# Designing a minibinder for a probable chorismate pyruvate-lyase

Our target is a probable chorismate pyruvate-lyase from Colwelliaceae.

Target sequence: MFELKQQFPIGLDVNWVSADNAPTLQRLNDWLLDPSSLTARLKQHCSDFKVQVLGQKIEGCQAHEANDKILLGEQVLVREVVLFCDDIPHVFARSLLPLRSLTGKQQALAHLGEQSLGQVLFNDPALRREVVEVAEIEPSLRVCELAAMLNLKVNHNLWGRRSLFFIEDKPLMVAEVFLPGARAYIQQEL

Starting binder: NEDDIESEEEAEEIIEELEELKEESEGDESAVEFYELLIEALEEGDYDNLDTAIEIIADMREAQ

Backbone model:
């Protein structure tokens, strides 16, 4: 676990596309396009859910991650975690939280510790999910190296999604990559 | 110019307050880490974050 923190930031420089271009595999799409809390869904399938924080950093939003809501150069808190179910890594998550979104009632997002960001977000009744995009993750990306360090065998391209959330007009961006042990891939393994 | 001098002085005061919050939060590693990240950003001369940092400090003191 401590060696994982030395890998931060993993980053996620991928070509995000509209959810209309999601893969045709029914089980994978069911997980990718699920509008509900991924944390809550993972907890339904395991006895021991754990968040491993890889790291956090404040930096200017980079061009490949910026959009019309989270602007190029805007100061964001970058947070990367791995979500574990029964000691099996299931999801790598990279979140961009603009500093202007960490004020008021949302200040707790600034110091989550090992709490799940998704759990905190979906408990807020003002939460709105605007955009969902998907991406196929090429094996050369660092998230695949992370999977190998977690003793996962990467036999196929991984998939991720990126969601733009709002709590009262404050944007947040959350990207999630399903790691090889995730239930989204069970049909592909067979 | 005078606005740049005032922003630098204001950032120094904010950094001092963040250092105090950090000391008061000994034992809460997530809070200490966040204050360290804010201090680092301000030390790099990015004063666009001053108003936001003031709001974050006020929110953190209310949460205590």
């Amino acid at each position: 676990m401590f060696e994982l923190k030395q890998q931060f930031p993993i980053g996620l420089d991928v070509n995000w596309v509209s959810a209309d271009n999601a893969p045709t595999l029914q089980r994978l799409n069911d997980w990718l396009l699920d509008p509900s809390s991924l944390t809550a869904r993972l907890k339904q399938h395991c006895s021991d859910f754990k968040v491993q924080v890889l790291g956090q950093k404040i930096e200017g939003c980079q061009a490949h991650e910026a959009n019309d809501k989270i602007l190029l150069g805007e100061q964001v808190l970058v947070r990367e975690v791995v979500l574990f179910c029964d000691d099996i890594p299931h999801v790598f998550a990279r979140s961009l939280l603009p500093l202007r979104s960490l004020t008021g009632k949302q200040q707790a997002l600034a110091h989550l510790g090992e709490q799940s960001l998704g759990q905190v977000l979906f408990n807020d009744p003002a939460l709105r999910r605007e955009v969902v995009e998907v991406a196929e993750i090429e094996p050369s990306l660092r998230v695949c190296e992370l999977a190998a360090m977690l003793n996962l065998k990467v036999n196929h391209n991984l998939w991720g999604r990126r969601s733009l959330f709002f709590i009262e007009d404050k944007p947040l961006m959350v990207a999630e990559v399903f790691l090889p042990g995730a239930r989204a891939y069970i049909q592909q393994e067979l | 110019n005078e606005d740049d001098i005032e922003s630098e002085e204001e950032a120094e005061e904010i950094i001092e307050e963040l250092e105090e919050l950090k000391e008061e939060s000994e034992g809460d590693e997530s809070a200490v880490e966040f204050y360290e990240l804010l201090i680092e950003a301000l030390e790099e001369g990015d004063y666009d974050n001053l108003d936001t940092a003031i709001e974050i400090i006020a929110d953190m003191r209310e949460a205590q």

However plausible they look, the structures and binding effects here are computed, and none has been measured.

## Around the target's His111 and Gln75

We begin with glutamine in place of the binder's Ala31, isoleucine in place of Phe34 and tyrosine in place of Ile56. This variant underperforms in silico, with no reliable pose. In the parent sequence, which we keep, Phe34 rests against the target's Leu77, Leu102 and Ala110, while the other two only graze the surface. Losing that ring may hurt, but so may the added bulk elsewhere.

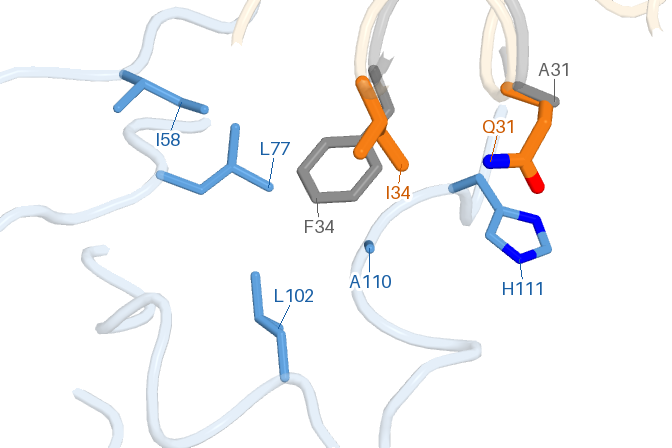
Isoleucine at 34 and glutamine at 31 are laid onto the parent's pose near Leu77, Leu102, Ala110 and His111, with old side chains gray, new ones orange and target residues blue. These views use one predicted model apiece and draw its polar contacts as dashes; some don't hold up in repeat predictions, and the text doesn't count them.

Next, histidine in place of Ser30 and threonine in place of Ala41 give a variant that outperforms its parent in silico. His30 keeps serine's contact with the target's His111 and extends to Gly113. Thr41 settles against the target's Ile58, which alanine only brushed, and the binder's Asn49 gains a hydrogen bond to Gln75. Both larger side chains plausibly fill spare room, and both carry forward.

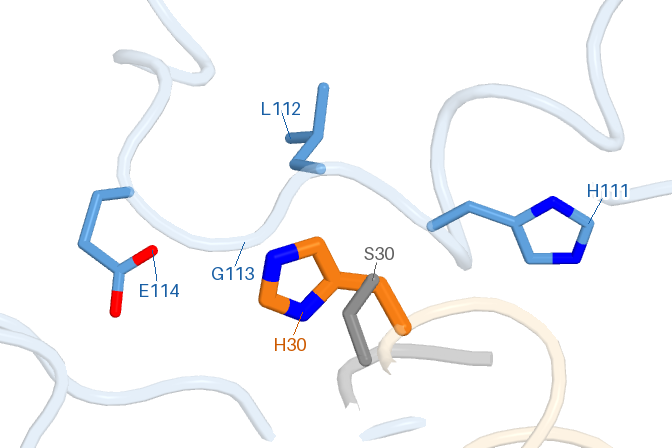
Histidine replaces Ser30 beside the target's His111 and Gly113.

With leucine in place of Asn49 and valine in place of Ile56, the design underperforms badly in silico. Leucine cannot make Asn49's hydrogen bond to the target's Gln75, and valine shortens a side chain that reached Gln107. Without a dependable pose we can't apportion blame, and we keep neither.

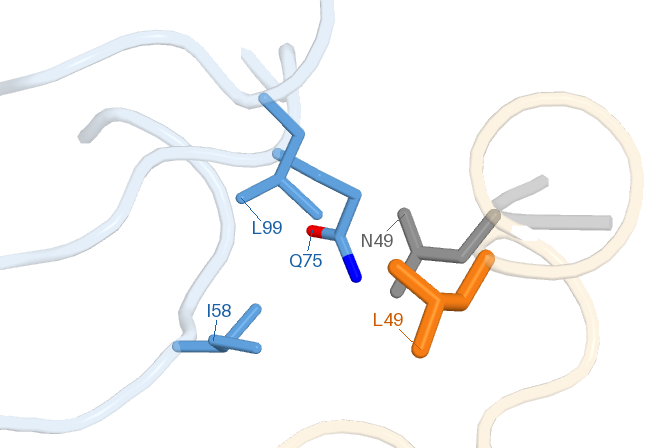
Leucine replaces Asn49 near the target's Gln75 and Leu99.

Now take threonine in place of Asp4 and histidine in place of Ala31. In silico, this pair outperforms the parent sequence by a wide margin and is adopted. Position 4 has no lasting target contact either way. His31, however, adds a hydrogen bond to the target's His111, where alanine could only pack, a plausible benefit though never tested alone. Meanwhile, the binder's Ile56 gains Leu99 and Leu102, Asp59 gains Gln107, and Phe34 lets go of Leu99 and His111.

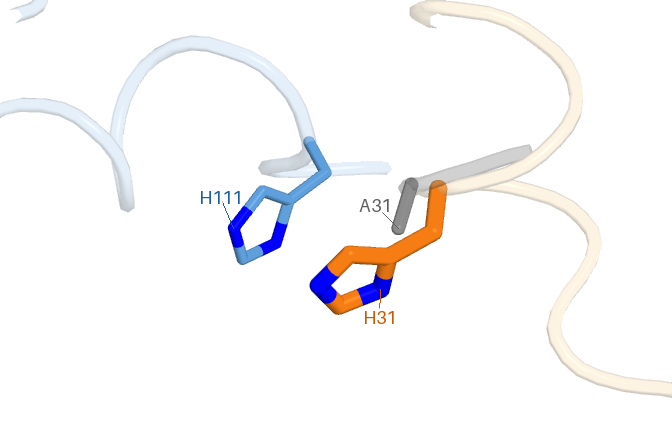
Histidine replaces Ala31 next to the target's His111.

Serine in place of Asn1, with valine in place of Asn49, leaves us about level in silico. Position 1 stays off the interface. Asn49 by now merely leans on the target's Gln75, and valine does that while also touching Leu99. But Ile56 and Asp59 lose their newly gained contacts, perhaps cancelling any benefit. The parent sequence stands.

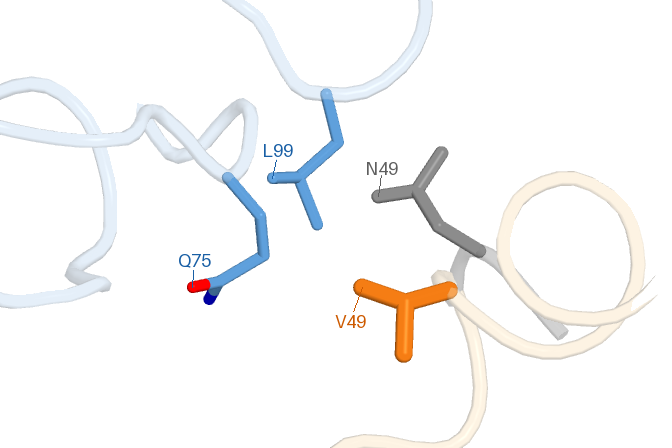
Valine replaces Asn49 beside the target's Gln75 and Leu99.

What about arginine in place of His31 and glutamine in place of Thr41? The variant underperforms severely in silico and is dropped, its pose uncertain. These longer, more flexible side chains may be unable to reproduce His31's hydrogen bond to the target's His111 or Thr41's fit against Ile58.

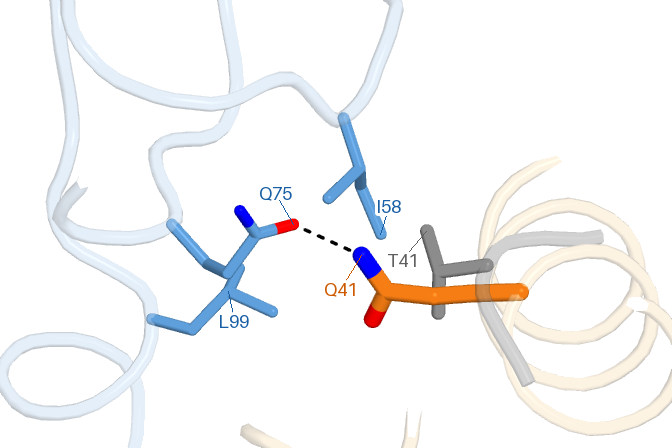
Glutamine replaces Thr41 near the target's Ile58, Gln75 and Leu99.

## The target's Ile58 strand and Gly104 loop

Tyrosine in place of Leu37, together with glutamate in place of Asp59, underperforms heavily in silico. In the parent sequence, which stays, Leu37 lies along the target's Gln56, Lys57 and Ile58. Asp59 hydrogen-bonds to the backbone of Gly104 and touches Gln107. No convincing pose emerges, possibly because tyrosine is too bulky or glutamate overshoots that backbone.

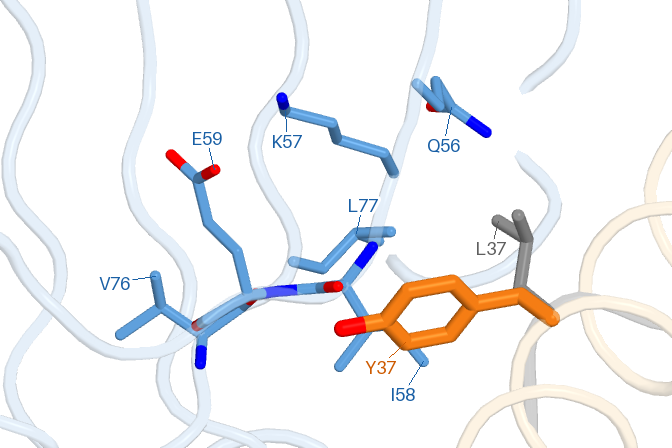
Tyrosine at 37 is overlaid on the parent's pose by the target's Gln56, Lys57 and Ile58.

At the same positions, methionine in place of Leu37 and serine in place of Asp59 also underperform by far in silico and are discarded. Methionine is hydrophobic but lacks leucine's branch, and serine may be too short to reach the target's Gly104. The pose is again unresolved, so these remain guesses.

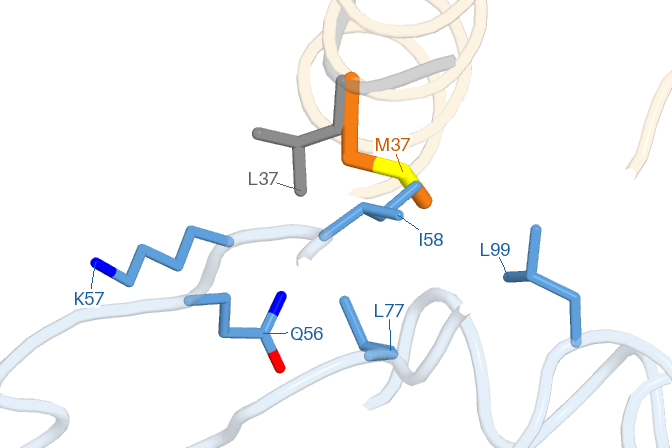
Methionine at 37 is overlaid on the parent's pose by the target's Gln56, Lys57 and Ile58.

We turn to glutamate in place of Asn49, leucine in place of Glu55 and methionine in place of Asp59. This combination underperforms sharply in silico, finds no clear pose and is set aside. The original residues touched the target's Gln75, Thr103 and Gly104, respectively. Methionine cannot supply aspartate's hydrogen bond, although the new charge at 49 or the lost one at 55 could matter too.

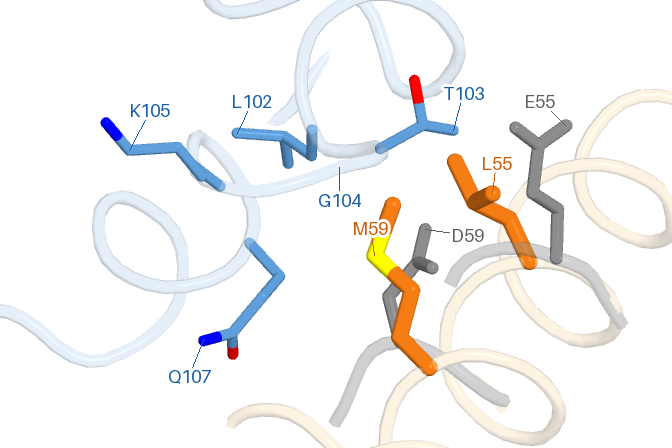
Methionine at 59 and leucine at 55 are overlaid on the parent's pose near the target's Thr103, Gly104 and Gln107.

Put tyrosine in place of Phe34 and histidine in place of Leu37, and the result greatly underperforms in silico, with no trustworthy pose. Phe34 sat against the target's Leu102 and Ala110, and Leu37 against the Ile58 strand. Both replacements bring polar atoms that may be costly to bury there, so we keep the originals.

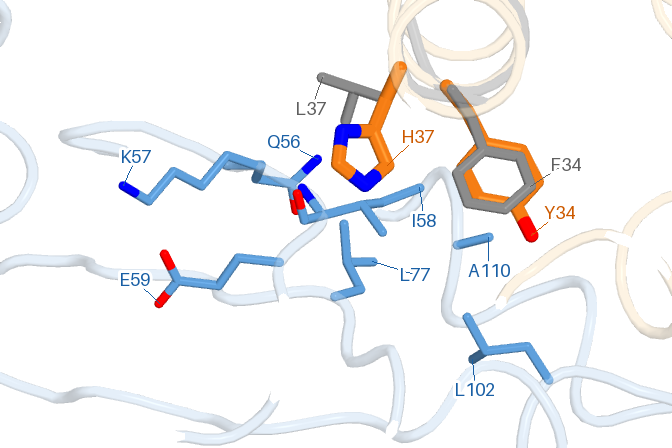
Tyrosine at 34 and histidine at 37 are overlaid on the parent's pose near the target's Ile58, Leu102 and Ala110.

The next variant has glycine in place of Leu37, tyrosine in place of Leu38 and glutamine in place of Asp46. It underperforms markedly in silico and is not kept. Here the binder docks differently: Tyr38 meets the target's Gln107 and hydrogen-bonds to His111, Gly37 just skims Gln107, and position 46 loses its faint contact with Gln75. The new bond apparently cannot compensate for leaving Ile58, where both leucines rested.

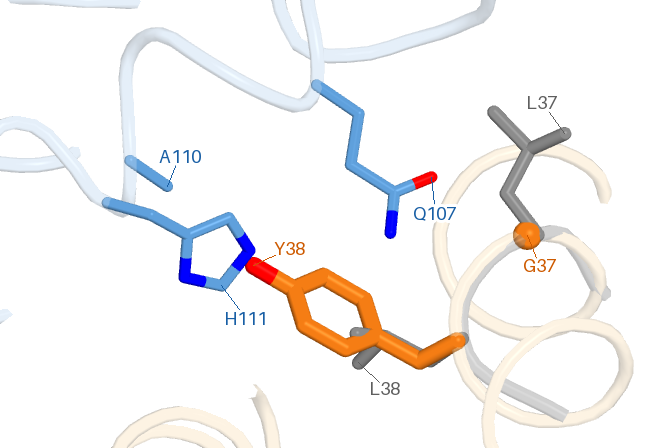
Tyrosine at 38 and glycine at 37 appear near the target's Gln107 and His111, with the parent laid onto the new pose.

Methionine in place of Phe34 and asparagine in place of Asp59 underperform substantially in silico, so the parent sequence remains. Methionine offers the target's Leu102 and Ala110 no flat ring. Asparagine keeps aspartate's size near Gly104 but loses its charge. Either could explain why no firm pose appears.

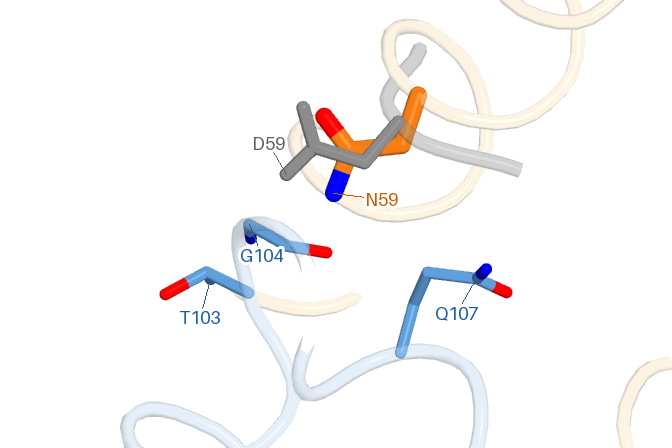
Asparagine at 59 is overlaid on the parent's pose by the target's Thr103, Gly104 and Gln107.

Pair threonine in place of Glu33 with methionine in place of Phe34, and we again see a variant that strongly underperforms in silico, lacks a credible pose and is dropped. Glu33 hardly reached the target's Gln56, and Asp59 is intact this time. Suspicion therefore falls on the lost ring, though threonine might also weaken the helix.

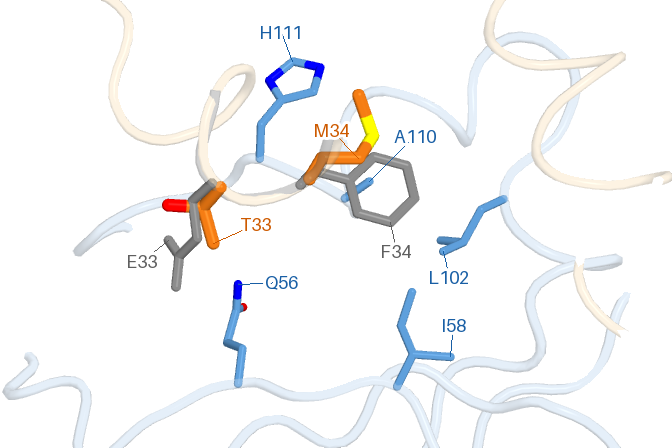
Methionine at 34 and threonine at 33 are overlaid on the parent's pose near the target's Gln56, Leu102 and Ala110.

With valine in place of Leu37 and aspartate in place of Ile56, the binder underperforms by a long way in silico. Valine may not span the target's Gln56 to Ile58, and aspartate puts a charge where isoleucine met Leu99 and Leu102. No settled pose results, and neither replacement survives.

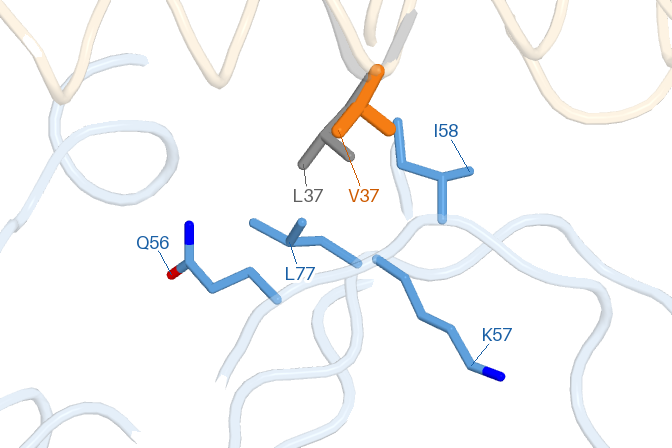
Valine at 37 is overlaid on the parent's pose by the target's Gln56, Lys57 and Ile58.

## The edge by the target's Gln75 and Ile58

Consider proline in place of Ile5, isoleucine in place of Asp46 and valine in place of Asn49. This variant outperforms in silico and becomes the parent sequence. Position 5 makes no sustained target contact before or after. Ile46, in a binder loop, nestles against the target's Gln75, which aspartate scarcely met, and Val49 again adds Leu99. Nonpolar packing along glutamine's side chain may help, but Val49 brought no gain in its earlier pairing, so the credit stays with the combination.

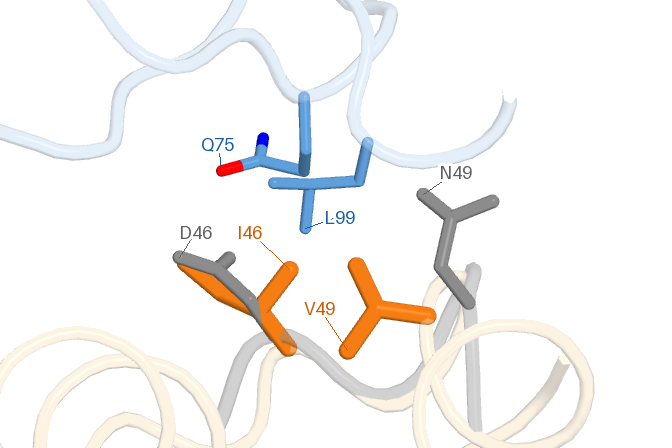
Valine replaces Asn49 and isoleucine replaces Asp46 near the target's Gln75 and Leu99.

Arginine in place of Glu44, with valine in place of Ala53, outperforms that parent in silico, and we keep both. Glu44 had no stable target contact, whereas Arg44 hydrogen-bonds to the backbone of Ile58, as suits a long donor side chain. Position 53 stays clear of the target, and the binder's Leu38 gains Leu99. The new bond is an appealing explanation, but valine could contribute from within the binder.

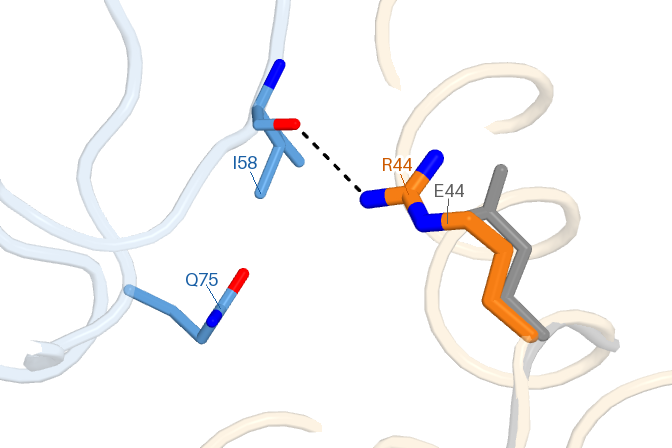
Arginine replaces Glu44 near the target's Ile58 and Gln75.

## The interface as a whole

That variant is our best overall. It far outperforms the starting binder in silico, with a confidently predicted interface.

Final binder: NEDTPESEEEAEEIIEELEELKEESEGDEHHVEFYELLIETLERGIYDVLDTVIEIIADMREAQ

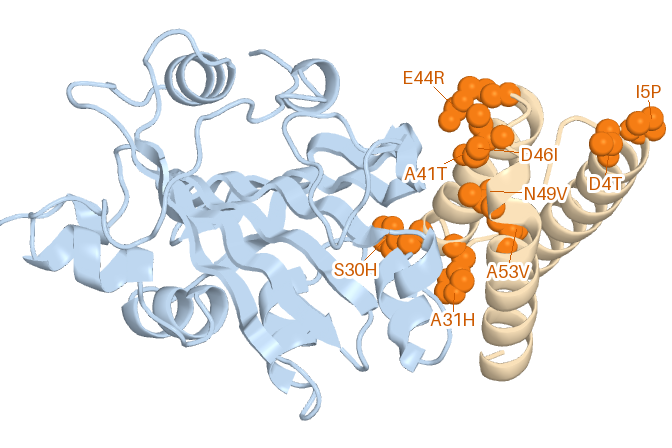
The complete complex shows the target in pale blue, the binder in pale orange and side chains changed from the start as orange spheres.

So what does this target want? Since replacements always came in groups, individual preferences are inferences. The predictions favor a nonpolar center on the binder's second and third helices: Phe34 against the target's Leu99, Leu102 and Ala110, Leu37 and Leu38 at the Ile58 strand, and Ile56 on Leu99 and Leu102.

Around that center, they favor histidines at 30 and 31 by the target's His111, a compact threonine at 41 on Ile58, and branched nonpolar residues at 46 and 49 against Gln75. Arg44 and Asp59 supply hydrogen bonds to the target's backbone, at Ile58 and Gly104.

They disfavor burying polar groups in the center or reshaping its side chains. Every variant that altered Phe34, Leu37, Ile56 or Asp59 underperformed in silico, even when the replacement looked conservative. The predicted gains came from leaving those in place and adding contacts around the edges.